# Side-chain chemistry at the surface of a bacterial four-helix bundle

A helical surface rich in glutamate and lysine poses an awkward problem for a binder. Its charged groups are already well solvated, so a partner must replace the water it displaces while finding the scattered nonpolar groups between them. The target here, a bacterial four-helix bundle protein, presents such a surface, and the binder is a 65-residue helical miniprotein. All structures and binding outcomes described here come from computation, and none has been measured.

Target sequence: MTTSKYDLEDRAFNFAADVRLFCKNLTKSLINMDDIKQVIRSSGSVGANYIEANEPLGAKDFKMRLKIARKEAKESRYWLKLIKISSEIEEVNKIEELIQEATELNKILSSIINKAKD

Starting binder: MTREEIKEAIEAVYKEIRPLRKQITEIIMESGGGDPEAQKRINALMDAEAPLREFLRYLEAELAQ

Here is the predicted structure of the unmutated complex.
Amino acid sequence: MTTSKYDLEDRAFNFAADVRLFCKNLTKSLINMDDIKQVIRSSGSVGANYIEANEPLGAKDFKMRLKIARKEAKESRYWLKLIKISSEIEEVNKIEELIQEATELNKILSSIINKAKD
Amino acid sequence: MTREEIKEAIEAVYKEIRPLRKQITEIIMESGGGDPEAQKRINALMDAEAPLREFLRYLEAELAQ
């Protein structure tokens, strides 16, 4: 089976990967260590819950899993904003683009949730 | 490349990636994502984004050195 269709899974994976690469290069401090731990968890959870939403046997929980994924995208945005304040960042374009991507994931997930009647 | 040149290149790549990502978002919000024609448009945008993301990761690794 070849890859044939857009799946938000790839986009969510790339978001989580980019967050990890960004955090890898941050100087860790007492102030930002917990925020980093939190964003690593939340950014990975976006894709993980999207995958769970698409499990055939979990169809009745589809909207609930998508709402959890959306919550994790909102939470990721929050932690990124805190990290931006609490950390020494040489190149700010990266953190700004990560914040924007979390916003985009939220918009996409909201649209899917709203159109998933029943 | 100097650090400043790497930073400028990173910024330029993000300027190219952002509209691709935004267009994908808009197509999904407009169509709901299940439409085969919408899917073809999204796939083309993803194909355009992929090499830019690969180049971006290279540039970011260079900056981290």

Each mutant is made from the running best, initially the starting binder, and is compared with it. Changes are always to the binder, and the target's residues are identified as such.

## The far end of helix 1 and the adjoining loop

The first mutant is R21K/I28Y. R21 forms a salt bridge with target E101, while I28 rests against target Y6 and I108. Predicted affinity is higher, and this becomes the running best. K21 bridges to both target E97 and E101. Y28 retains the I108 contact and hydrogen-bonds to the target backbone at L8. Tyrosine plausibly suits a spot offering both a hydrocarbon surface and a polar anchor, although either change could account for the gain.

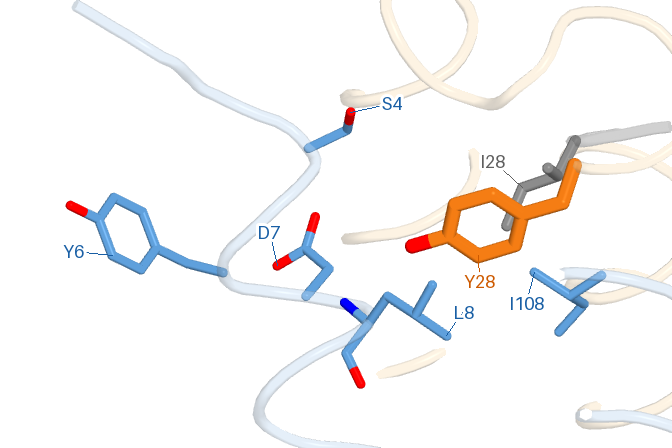
I28Y beside target Y6, L8 and I108, with the old side chain gray, the new one orange and target residues blue. In every panel, a dashed line is a polar contact in that particular model; the text counts only contacts that most of the models share.

I24S/Y28D/G32S/G33A alters that tyrosine and its neighbors. I24 grazes target R11, G32 lies loosely by target S111, I112 and K115, and the G33 backbone hydrogen-bonds to target S4. The result is a large predicted loss, with no reliable placement of the binder. Putting a charge beside target I108 may be costly, but the four changes cannot be separated.

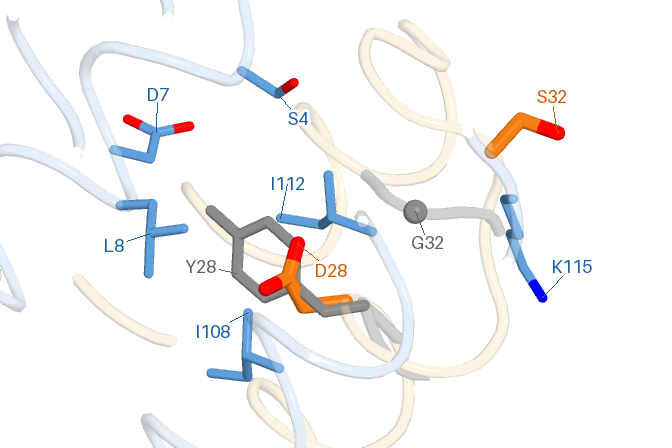
Y28D/G32S overlaid on the earlier pose, near target L8, I108, I112 and K115.

R3A/G32A pairs a change at the same loop glycine with removal of R3, which forms a salt bridge to target E90. Computed binding goes down. A3 finds no lasting partner and A32 only brushes target K115. The missing charge pair is a likely cause, though the loop may also prefer glycine here.

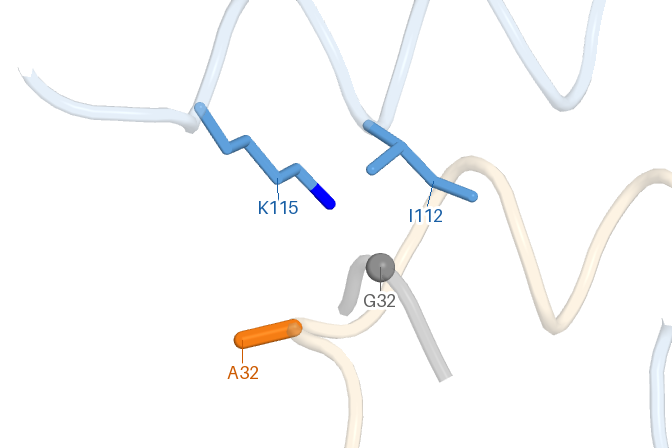
G32A near target I112 and K115.

## The polar face of helix 1

E11T shortens a side chain that only just reaches target N93. Predicted affinity is essentially unchanged, and the change is not kept. T11 does hydrogen-bond to N93, but an exposed bond of this kind may do little more than replace one to water.

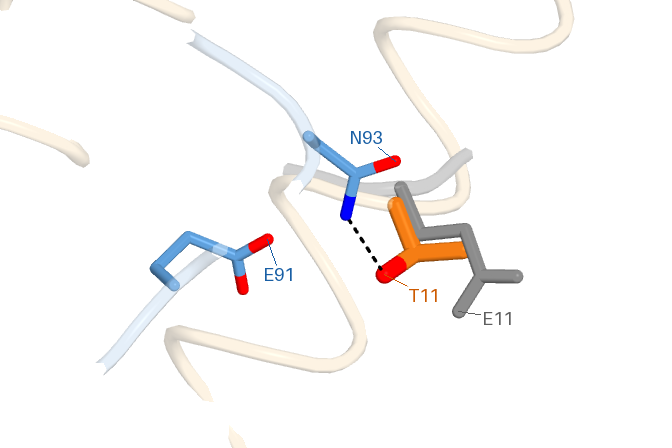
E11T near target E91 and N93.

Y14D/K22L/R53K/E60D spans both helices. Y14 lies across target N93, K94 and E97, and K22 skims target E104. R53 touches target N14, while E60 pairs with target K94. This is a much poorer predicted binder, and its position on the target is uncertain. Replacing a broad ring with a carboxylate beside target E97 could both remove packing and add repulsion, although the other changes may contribute.

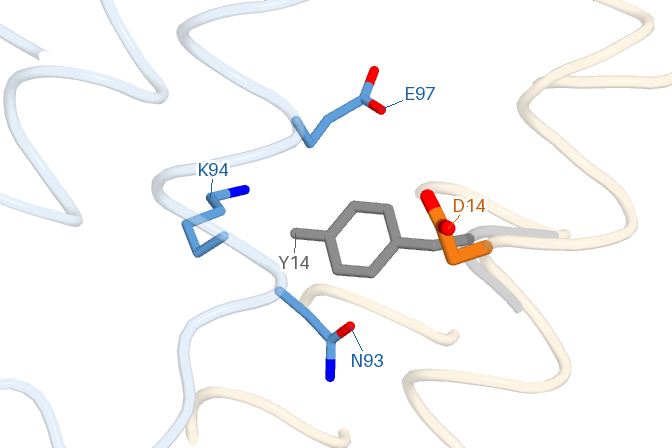
Y14D overlaid on the earlier pose, with target N93, K94 and E97.

In R18I/K22M, two basic residues become hydrophobic: R18, salt-bridged to target E97, and K22, at the edge of target E104. Computed binding goes down sharply. Neither replacement holds a steady contact, and binder K21 loses its packing against target E101. Removing both positive charges from opposite an acidic stretch may be too much, but neither change is tested alone.

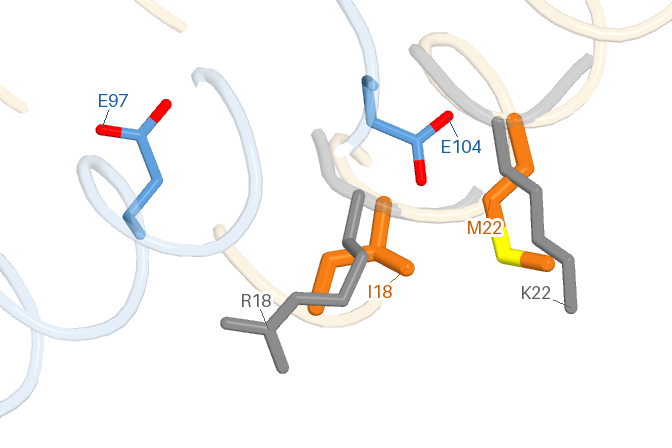
R18I/K22M opposite target E97 and E104.

T25N/Y28H changes residues one helical turn apart. T25 hydrogen-bonds to target R11 and E104 and shares the surface of target I108 with Y28. The predicted loss is large, and no dependable bound arrangement emerges. Both replacements can form hydrogen bonds, but they probably match the geometry less well and offer I108 less nonpolar surface.

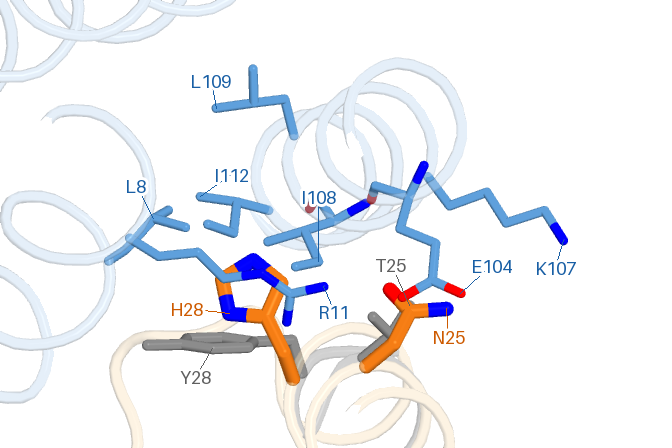
T25N/Y28H overlaid on the earlier pose, around target L8, R11, E104 and I108.

## The loop and the flanking helices

G33V adds a branched side chain to a loop residue whose backbone bonds to target S4. It gives a predicted gain and is carried forward. V33 now sits against target I112, while binder Q39, M46 and D47 pick up contacts with target Y6. The gain belongs to this single change, and probably reflects covering exposed hydrocarbon, perhaps helped by the adjustment along helix 2.

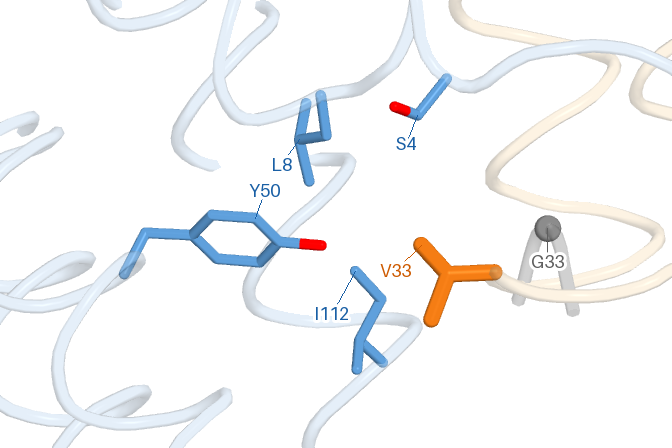
G33V among target S4, L8, Y50 and I112.

The next mutant is R18I/M46Y/E54R/F55Y. By now R18 has only a marginal contact with target E97. M46 leans on target Y6, and E54 and F55 have no consistent partner. The mutant is a better predicted binder, so all four changes enter the running best. I18 lies against E97 and Y46 against Y6, whereas R54 merely grazes target M1 and Y55 remains unengaged. Improved packing is a reasonable explanation, though no single change can be credited. Unlike the earlier mutant with R18I, this one retains K22 and starts with the arginine's salt bridge already gone, and either difference may matter.

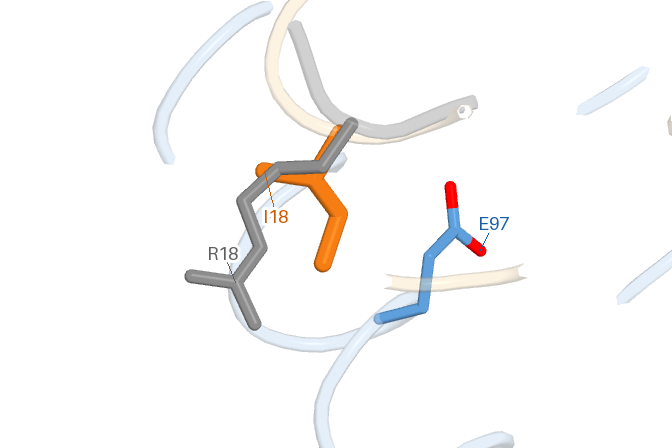
R18I beside target E97.

E11T/M29V places β-branched residues at two sites. E11 now rests on target N93, while M29 touches target S111 and bonds through its backbone to target K115. Computed binding goes up, and both changes are retained. T11 again hydrogen-bonds to N93. V29 preserves the methionine's contacts and adds a backbone hydrogen bond to S111, perhaps because a compact side chain lets the helix end settle closer. Since E11T made no difference earlier, M29V is the likelier contributor, although the background has changed.

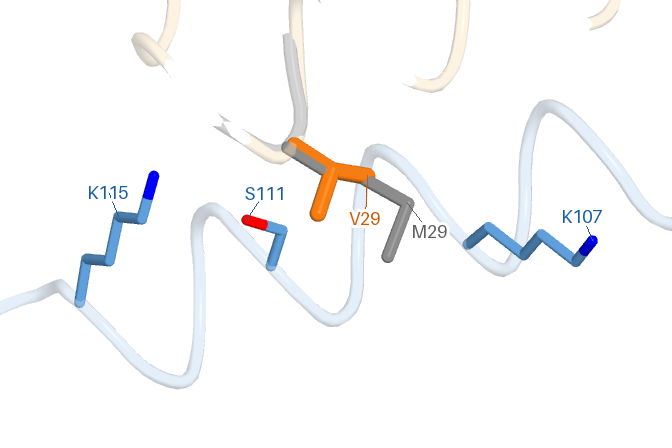
M29V near target K107, S111 and K115.

## Contacts along the length of helix 1

T11M replaces the threonine that bonds to target N93. Predicted affinity stays about level, and T11 is kept. M11 makes only glancing contact with N93, which again suggests that this hydrogen bond is worth little.

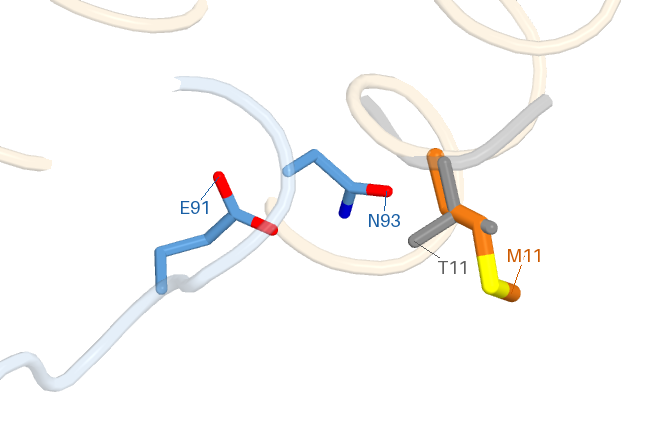
T11M near target E91 and N93.

K7V removes a lysine that lies along target E90 and forms a salt bridge with it. There is no clear predicted gain or loss, so K7 stays. V7 touches target E91 instead, and binder D47 gains a salt bridge to target K5. These contacts may compensate, or R3 may be a sufficient partner for E90.

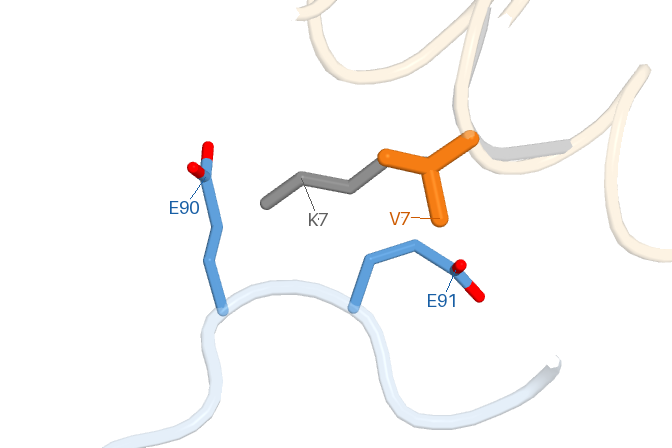
K7V beside target E90 and E91.

E30R reverses the charge of a residue on the fringe of target K115. Computed binding hardly moves, and the running best stands. R30 is just as loosely associated with K115, so the position is probably too exposed for its charge to matter.

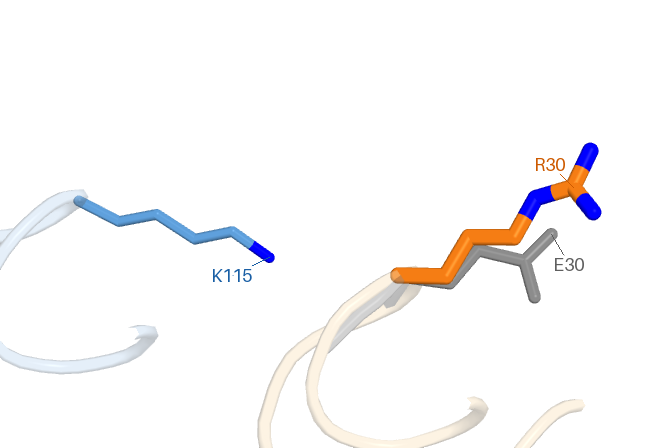
E30R near target K115.

R3A/I18M alters the arginine paired with target E90 and the isoleucine against target E97. Predicted affinity is lower. M18 reaches both target E97 and Q100, but A3 makes no stable contact and binder K7 also lets go of E90. A second predicted loss involving R3A suggests that the arginine secures this end of the helix, although it is never changed alone.

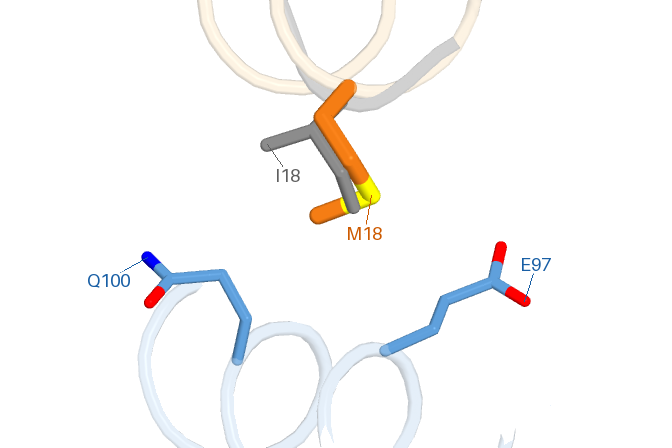
I18M beside target E97 and Q100.

R3A/K7D/Y14I/Y28R changes both basic partners of target E90, the ring over target N93, K94 and E97, and the ring against target L8 and I108. It is a far poorer predicted binder, for which no trustworthy complex is obtained. D7 could repel E90, R28 would bring charge to a nonpolar patch, and I14 offers less surface than tyrosine. Their separate costs are unknown.

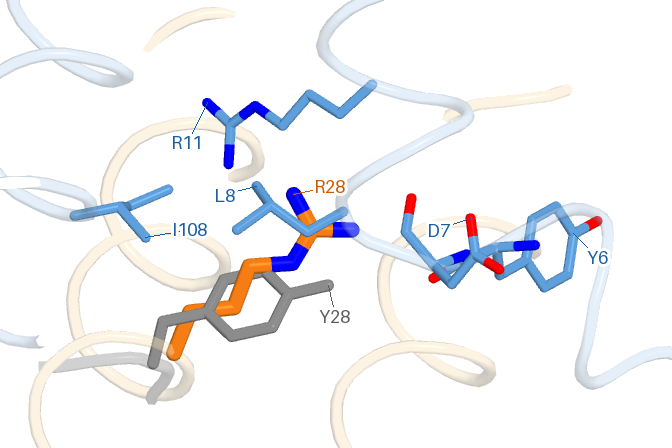
Y28R overlaid on the earlier pose, near target Y6, L8, R11 and I108.

Y28I/E30D restores the original isoleucine in place of the tyrosine that contacts target L8 and I108, and shortens the glutamate near target K115. The outcome is a predicted loss. I28 keeps I108 but loses both the packing and the backbone hydrogen bond at L8, while D30 remains peripheral. Because position 30 tolerated even a charge reversal, the missing tyrosine is the more probable cause.

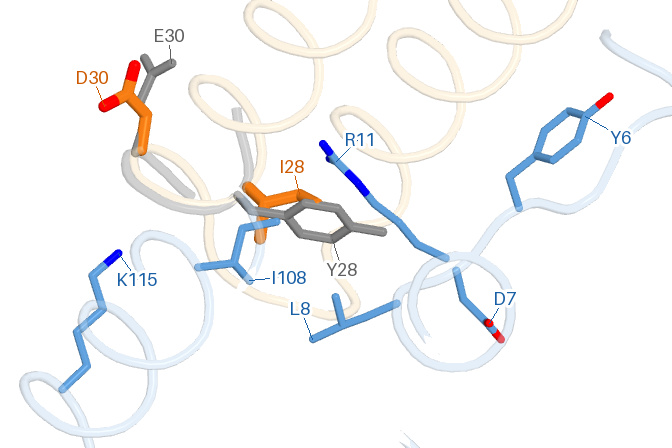
Y28I/E30D with target L8, I108 and K115.

## The interface as a whole

The best design overall carries E11T/R18I/R21K/I28Y/M29V/G33V/M46Y/E54R/F55Y. Its predicted affinity is much higher than that of the starting binder, and its interface is modelled with confidence.

Best design: MTREEIKEAITAVYKEIIPLKKQITEIYVESGVGDPEAQKRINALYDAEAPLRRYLRYLEAELAQ

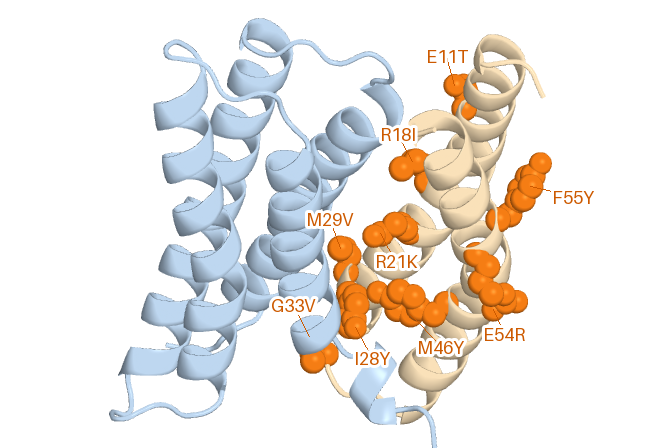
The final complex, with the target pale blue, the binder pale orange and side chains that differ from the start as orange spheres.

The predictions favor a binder that covers the target's nonpolar patch at L8, I108 and I112. Tyrosine at binder position 28 combines packing with a hydrogen bond to the target backbone, and valine at 33 covers I112. Beside them, the favored design has threonine at 25 bonding to target R11 and E104, a compact valine at 29, and tyrosine at 46 against target Y6.

Along the target's charged stretch, the predictions favor keeping binder R3 opposite E90, Y14 across N93, K94 and E97, and K21 opposite E101, with K22 nearby. Isoleucine can serve at 18 in that setting. Most of these preferences rest on combined changes and are less certain than the one for V33. Binder positions 7, 11 and 30 tolerate the single substitutions tried. The predictions argue against shrinking or charging position 28, placing acidic residues at 7 or 14 beside the target's glutamates, and removing the positive charges at 18 and 22 together.